# Interface replacements in a minibinder against Longispora adenine phosphoribosyltransferase

Target sequence: MTEAIRRVLKERAVFVGDGFLHLRALWRDPEILSALGPALAALHEGRPTVVAGNQSSGYLLGPLVAAHLGLGFLALRKAPAEVVSALNTARISEYEVLALDPEALTPTDRVLLVDDLVETGTQARAARTLVEGAGATWLGVAAVTAYEEYPELGVRALIRWEELR

Starting binder, 80 residues: QDFDTTGTERYKPEALAKLSVAELEQLDADLEAALFDLEYTPFDDPKEMVRIREALKENKGAVGVALRQRAKELKAAGLA

In silico complex, binder last:
């Protein structure tokens, strides 16, 4: 299963030069889409209590993993940094934060983040800050691909960026 | 005074303060278009693509702050 999806990714991934990676067209294929949840879930041996995803790609892939694992899904929202005092936030940039509803997590929660691509790790770090700030346990990131390994974030990918080129 | 929508130079808040609401709205739209076009622009290095995208997002954020500040000023003056 994992080897089959890695092969499809290598054969069908679309790049613009060596820069932007267009994965969205692949999700149109029902065989690829139906395999993503199980394949991403298999990257992590921990026992999460909830699957999280950052806006916007994590909202697509995270629920596939959550459903496969029989878990709920936690949406992490992007918002302007000067707005909102009622939410827990972690900064992504000078003007943007990642936000979480208060009480969405408890200290007994174990969180797995799901995303399509980890570029610099900045958004995953913000997600970790939110999770640990709520007292919950950060398990890591399950991604389709990543620019690098980011061991401090616990990133595991279906395929390395260099293998897709 | 020229606000480059394809480069990485950070906009200065004091320069944005000189723009009208209409000019700020047009600048915001131009930055959004540039961000969209970036996904279809070839690069030799993904890190360079990321650097430019993040710079455009930072400038778009700065324009957003300016627009929201202008809306507060208009509301306080009874014009909005």
């Amino acid at each position: 299963m994992t080897e089959a999806i890695r092969r499809v990714l290598k054969e069908r991934a679309v790049f613009v030069g060596d820069g932007f990676l267009h994965l969205r067209a692949l999700w149109r294929d029902p065989e690829i889409l139906s395999a993503l949840g199980p394949a991403l879930a298999a990257l992590h041996e921990g026992r999460p209590t909830v699957v999280a995803g950052n806006q916007s790609s994590g909202y697509l892939l995270g629920p596939l993993v959550a459903a496969h694992l029989g878990l709920g899904f936690l949406a992490l929202r992007k918002a302007p940094a000067e707005v909102v005092s009622a939410l827990n936030t972690a900064r992504i940039s000078e003007y943007e934060v990642l936000a979480l509803d208060p009480e969405a997590l408890t200290p007994t929660d174990r969180v797995l983040l799901v995303d399509d691509l980890v570029e610099t790790g900045t958004q995953a770090r913000a997600a970790r800050t939110l999770v640990e700030g709520a007292g919950a346990t950060w398990l890591g990131v399950a991604a389709v691909t990543a620019y690098e390994e980011y061991p401090e974030l616990g990133v595991r990918a279906l395929i390395r960026w260099e293998e897709l080129r | 005074q020229d606000f480059d929508t394809t480069g990485t130079e950070r906009y200065k808040p004091e320069a944005l303060a000189k723009l009208s609401v209409a000019e700020l709205e047009q600048l915001d739209a131009d930055l959004e278009a540039a961000l969209f076009d970036l996904e279809y622009t070839p690069f030799d290095d993904p890190k360079e693509m990321v650097r430019i995208r993040e710079a455009l997002k930072e400038n778009k954020g700065a324009v957003g702050v300016a627009l929201r500040q202008r809306a507060k000023e208009l509301k306080a003056a009874g014009l909005a």

The starting binder lay mostly across target loops. The end of its helix 2 and the following loop met target V16, D18, F20, H22 and R24. Its helix 3 began against target D18, G19, F20, Y147, E148 and W161, passed E119, and continued to S93, E94, Y95 and E82.

All structures and binding effects here were computed, and none was tested by experiment. Each round changed the current lead, the best design up to that point. Replacements always refer to binder positions.

## Helix 3, from the target's F20 to its E82

Round 1 tested M49E. The binder's methionine, early in helix 3, had rested against target G19 and F20. With this replacement, predicted binding dropped sharply. The variant could not be placed reliably on the target, so its contacts were unknown. A charged carboxylate was probably a poor substitute for a flexible, nonpolar side chain lying against a phenyl ring.

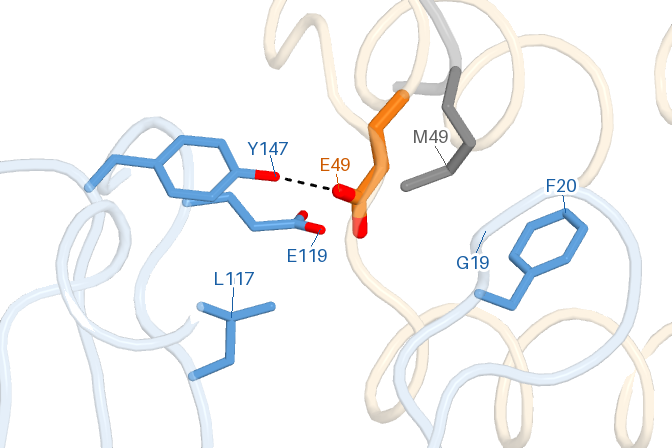
Binder M49E near target G19, F20, E119 and Y147, with the old side chain in gray, the new one in orange and target residues in blue. In every panel, a dashed line is a polar contact in that particular model; the description keeps to bonds found in a majority of the models.

Round 2 tried P46I at the start of helix 3, where proline had touched target D18, Y147 and W161. In this binder, P46I reduced modelled binding. Isoleucine kept both aromatic partners but met target G19 instead of D18. Binder V50 lost target Y147, while binder E58 gained packing with target Y95. The branched side chain may have shifted how the helix sat.

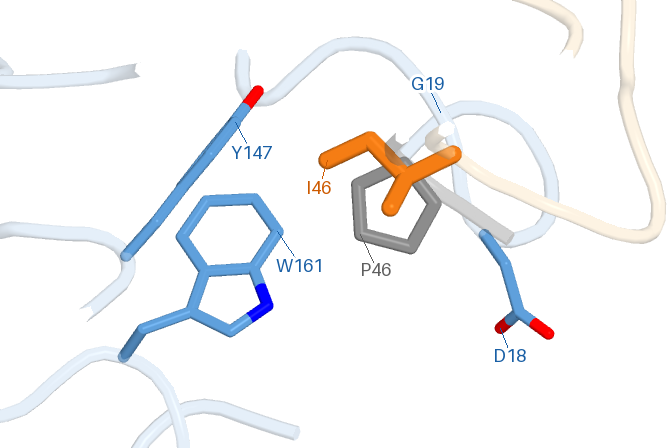
Binder P46I with target D18, G19, Y147 and W161.

Round 3 combined D44N/V65L/R68K. Binder loop residue D44 had only grazed target D18. On helix 3, V65 had leaned on target Y95, and R68 had lain against target E82 in a salt bridge. For this variant, computed binding deteriorated greatly, and no dependable complex emerged. Although each replacement was chemically mild, altered shape or reach may have mattered; their effects could not be separated.

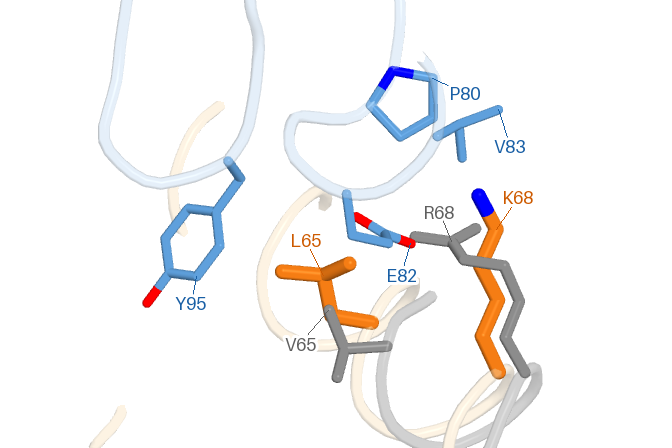
Binder V65L/R68K with target P80, E82, V83 and Y95.

Round 4 tested V65Y alone, replacing the valine beside target Y95. V65Y seemed to enhance predicted affinity, and the variant became the current lead. Tyrosine retained target Y95 and also reached target E82. Its larger ring probably spanned two patches that valine was too short to join, with a hydroxyl suited to the polar surroundings.

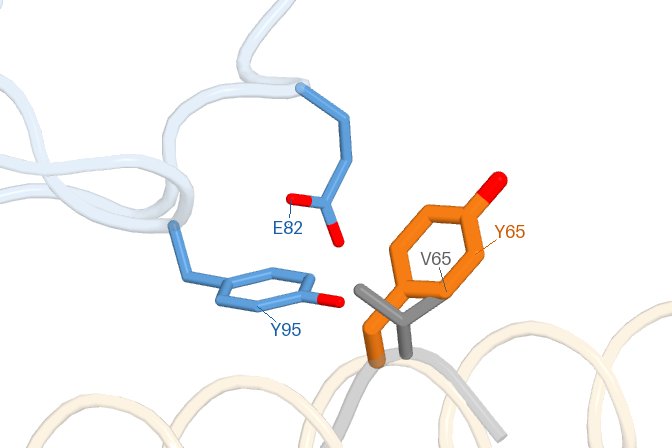
Binder V65Y with target E82 and Y95.

## The connecting loop and the target's E82 and Y95 patches

Round 5 introduced P42R in the binder loop between helices 2 and 3, where proline had sat against target V16. Given P42R, expected binding fell below that of the V65Y lead. Arginine found no lasting partner. Binder E39 lost its backbone hydrogen bond to target H22, binder Y40 its packing there, and binder F43 its backbone bond to target D18. Proline's rigidity likely held this whole stretch in position.

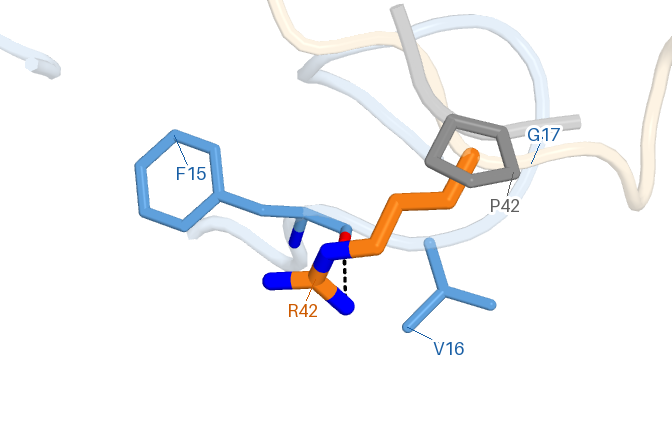
Binder P42R with target F15, V16 and G17.

Round 6 examined R68Y. In the current lead, this helix 3 arginine touched target P80 and formed a salt bridge with target E82. The replacement greatly reduced predicted binding. Tyrosine still lay against E82, but the charge pairing and the P80 contact were gone. This acidic spot apparently called for a long, positive side chain, for which ring packing was no substitute.

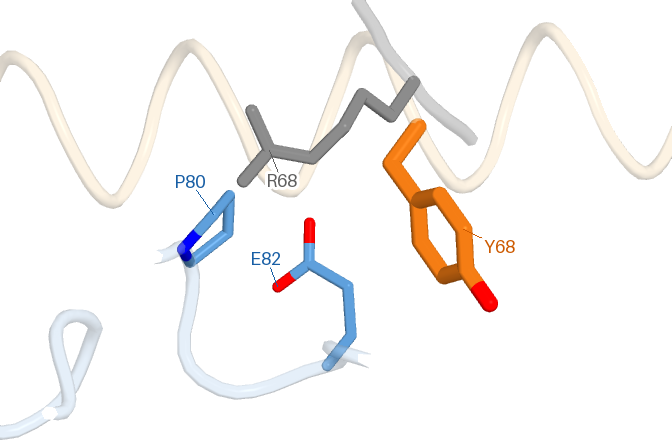
Binder R68Y with target P80 and E82.

Round 7 brought together F43M/D44E/A62F. Binder F43 had shared a main-chain hydrogen bond with target D18, binder D44 had sat near that same acid, and A62 on helix 3 had touched target Y95. For this variant, modelled binding deteriorated severely, and the binder's placement became uncertain. Phenylalanine may have overfilled the space occupied by alanine, though the loop replacements could also have contributed.

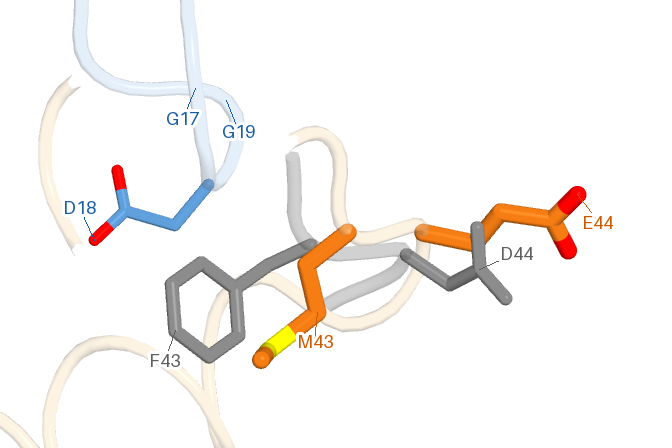
Binder F43M/D44E with target G17, D18 and G19.

Round 8 tested E58T in the middle of helix 3. The glutamate had hydrogen bonded to target S93 and the backbone of target E94, while lying near E94's negative charge. E58T seemed to leave computed affinity about intact, and it was not carried forward. Threonine gave up those bonds and settled against target Y95. New packing and reduced repulsion plausibly offset the loss.

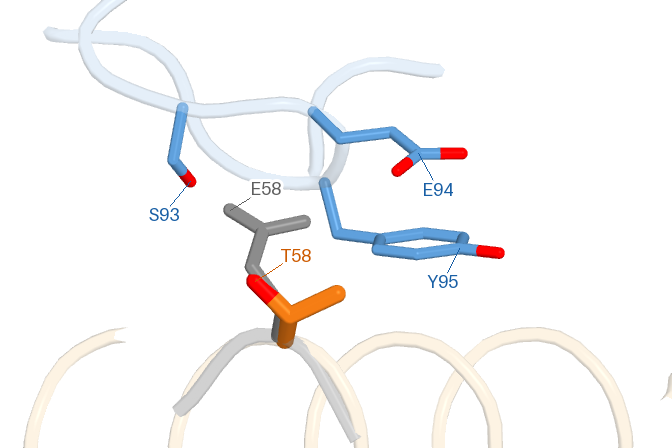
Binder E58T with target S93, E94 and Y95.

## The end of helix 2 and the target's H22

Round 9 tried E39Y/Y40K/D44R. Binder E39 had rested on target F20 and made a backbone hydrogen bond with target H22. Binder Y40 had also touched H22, and binder D44 had neighbored target D18. With these replacements, predicted binding dropped steeply. Y39 only brushed target V16 and G17, K40 skimmed V16, and R44 had no stable partner. Binder P42 lost V16, binder F43 and P46 lost their D18 contacts, and binder E54 approached the like-charged target E119. The segment appeared to have slipped, though no single replacement could be blamed.

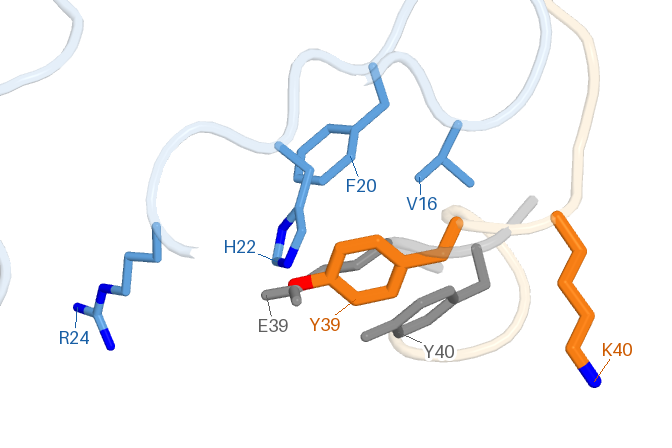
Binder E39Y/Y40K with target V16, F20, H22 and R24.

Round 10 made the single replacement E39L, at the glutamate that met target F20 and H22. In this binder, E39L reduced expected binding. Leucine made only glancing contact with target V16 and G17, and binder Y40, P42 and F43 lost their respective contacts with target H22, V16 and D18. The resemblance to round 9 suggested that glutamate helped position its neighbors in a way that neither leucine nor tyrosine could.

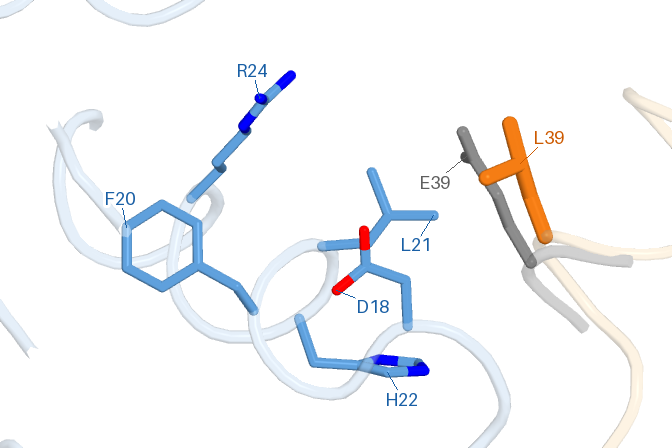
Binder E39L with target D18, F20, H22 and R24.

## The target's D18 loop and the face of helix 3

Round 11 combined F43R/R53K/G61M. Binder F43 had bonded to the backbone of target D18. On helix 3, R53 had formed a salt bridge with target E119, and G61 had scarcely reached target Y95. For this variant, predicted binding worsened greatly, with no trustworthy arrangement to inspect. A shorter cation at 53 or added bulk at 61 were possible causes, as was the new charge in the loop.

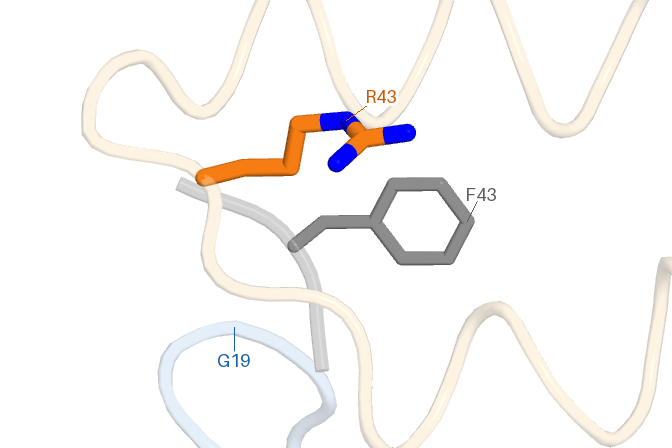
Binder F43R with target G19.

Round 12 tested D44K/P46H/E58N. Binder D44 had lain near the like charge of target D18, and binder P46 against target D18, Y147 and W161. Binder E58 had bonded to target S93 and E94 despite the latter's charge. The combination seemed to enhance modelled affinity and became the current lead, with V65Y retained.

Binder H46 kept both aromatic contacts and added a backbone-to-backbone hydrogen bond with target D18, plausibly because histidine has the amide hydrogen that proline lacks. Binder N58 hydrogen bonded to target E94 and touched target Y95, while binder K44 only grazed D18. Removing two negative charges near target acids may also have helped, although binder E54 now lay near target E119. The gain could be credited only to the set.

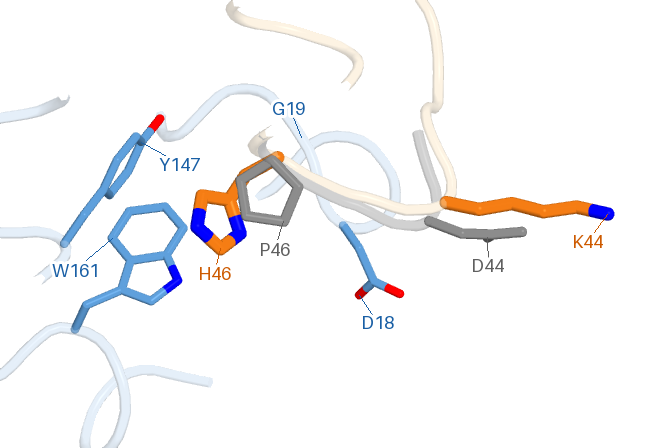
Binder D44K/P46H with target D18, G19, Y147 and W161.

Round 13 applied P42K/H46P/G61Y to this lead. Binder P42 had touched target V16, binder H46 had engaged target D18, Y147 and W161, and binder G61 had just brushed target Y95. Given these replacements, computed binding fell a long way, and no reliable bound orientation was found. The loss was consistent with a need for loop rigidity at 42, a backbone donor at 46 or clearance at 61, without distinguishing among them.

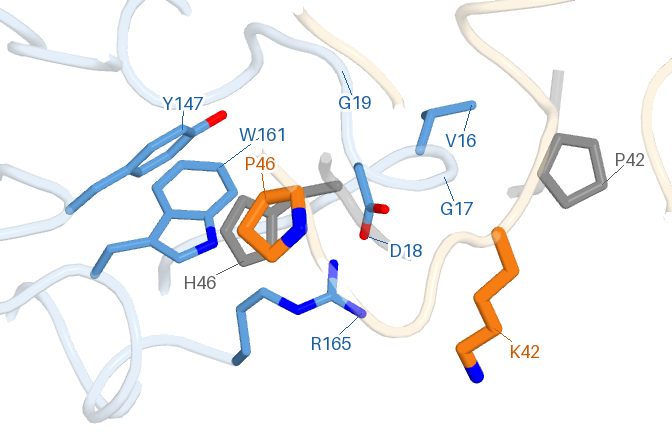
Binder P42K/H46P with target V16, D18, Y147 and W161.

Round 14 tried F43M/H46P/N58E, restoring two starting residues. Binder F43 and H46 had both bonded to the main chain of target D18, with H46 also on target Y147 and W161; binder N58 had met target E94 and Y95. In this binder, the set strongly reduced predicted binding. M43 made backbone bonds with target D18 and G19, while P46 kept only the aromatic contacts. E58 recovered its bonds to target S93 and E94, along with the nearby like charge, and binder E54 moved clear of target E119. Undoing part of round 12 probably contributed, but the contacts did not explain so large a loss.

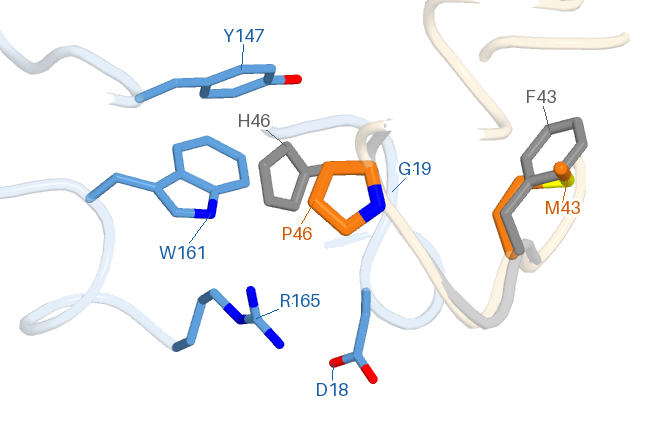
Binder F43M/H46P with target D18, G19, Y147 and W161.

## Around the target's P80 and E82

Round 15 combined R10N/Y65H/R68Q. Binder loop residue R10 had formed a salt bridge with target E94, and binder Y65 had spanned target E82 and Y95. Binder R68 had touched target P80 and paired with E82. For this variant, modelled binding deteriorated. N10 had no consistent partner, Q68 merely rested on E82, and H65 kept both contacts while adding a hydrogen bond to E82.

Elsewhere, binder H46 gained packing with target D18 and a bond to the backbone of target G19. However, binder D45 approached the like-charged D18, binder V50 lost target Y147, and binder N58 lost its bond to E94. The added contacts apparently could not make up for these changes and the missing salt bridges.

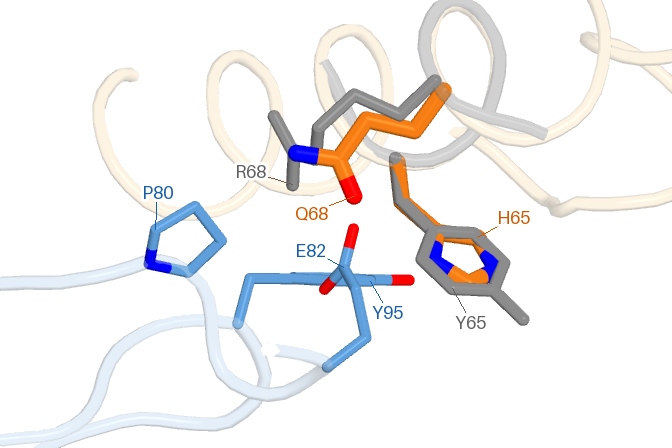
Binder Y65H/R68Q with target P80, E82 and Y95.

Round 16 tested T41F/A62I/R68N. Binder loop residue T41 had lightly touched target V16, binder A62 had sat against target Y95, and binder R68 had engaged target P80 and E82. The set seemed to diminish predicted affinity drastically, leaving no credible complex. Asparagine could not supply the salt bridge, which fitted the other losses at 68, but crowding at 41 or 62 was also possible.

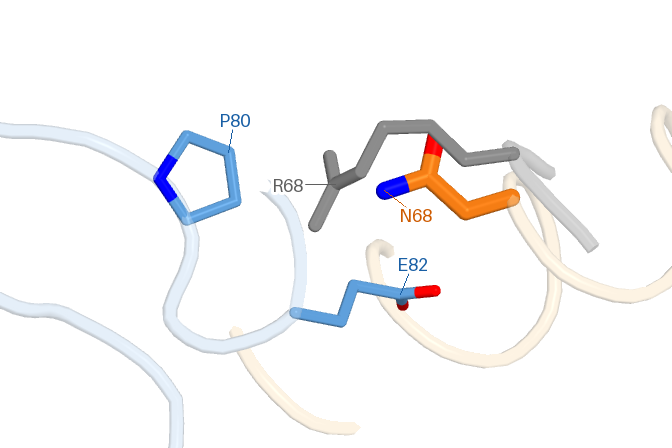
Binder R68N with target P80 and E82.

## The target's aromatic patch at F20, Y147 and W161

Round 17 tried F43N/H46I/M49Y. Binder F43 and H46 had bonded to the backbone of target D18, H46 had also met target Y147 and W161, and binder M49 had covered target G19 and F20. With these replacements, expected binding dropped heavily. N43 only skimmed F20, I46 retained just Y147 and W161, and Y49 kept F20 without G19. Binder E39 gained packing with target H22. Losing the backbone bonds to D18 was a likely cause, though it could not be traced to one replacement.

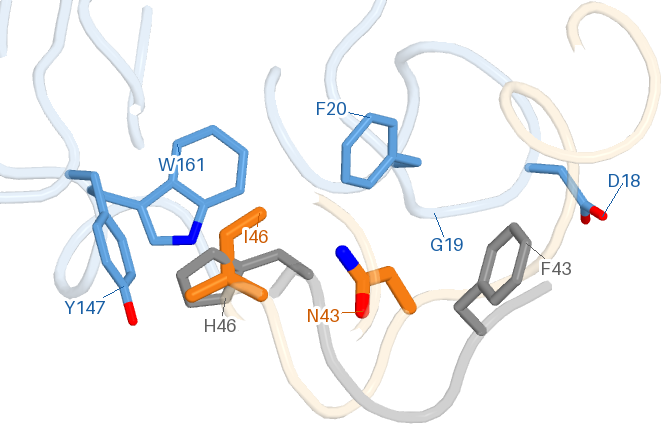
Binder F43N/H46I with target D18, G19, F20, Y147 and W161.

## The whole interface

The best design overall carried D44K/P46H/E58N/V65Y, from rounds 4 and 12. Its predicted binding was far better than that of the starting binder, and its interface was modelled with confidence.

Final sequence: QDFDTTGTERYKPEALAKLSVAELEQLDADLEAALFDLEYTPFKDHKEMVRIREALKNNKGAVGYALRQRAKELKAAGLA

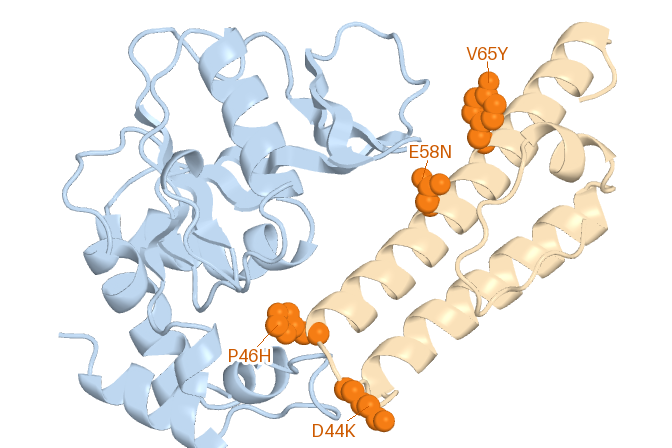
The final complex, with the target in pale blue, the binder in pale orange and the side chains of D44K/P46H/E58N/V65Y as orange spheres.

Along the target's V16 to H22 stretch, the predictions favored a binder that preserved loop shape and backbone hydrogen bonds. That meant binder E39 against target F20 and H22, Y40 beside it, a rigid P42 on target V16, and the main chains of binder F43 and H46 bonded to target D18. Histidine at 46 also offered a ring to target Y147 and W161, with nonpolar binder M49 and V50 completing the packing nearby.

Toward the target's acids, the predictions favored positive or neutral polar side chains. Binder R10, K47, R53 and R68 paired with target E94, E148, E119 and E82 respectively, although only R68 was probed alone. Lysine at 44 and asparagine at 58 were favored as a set with H46. Around target Y95, the preferred binder had a tyrosine at 65 that also reached target E82, and small residues at 61 and 62.

The predictions argued against leucine at binder position 39, arginine at 42, isoleucine at 46, an acid at 49 and giving up the arginine at 68. Bulk at 61 or 62 also looked unfavorable, though that evidence came only from combined replacements.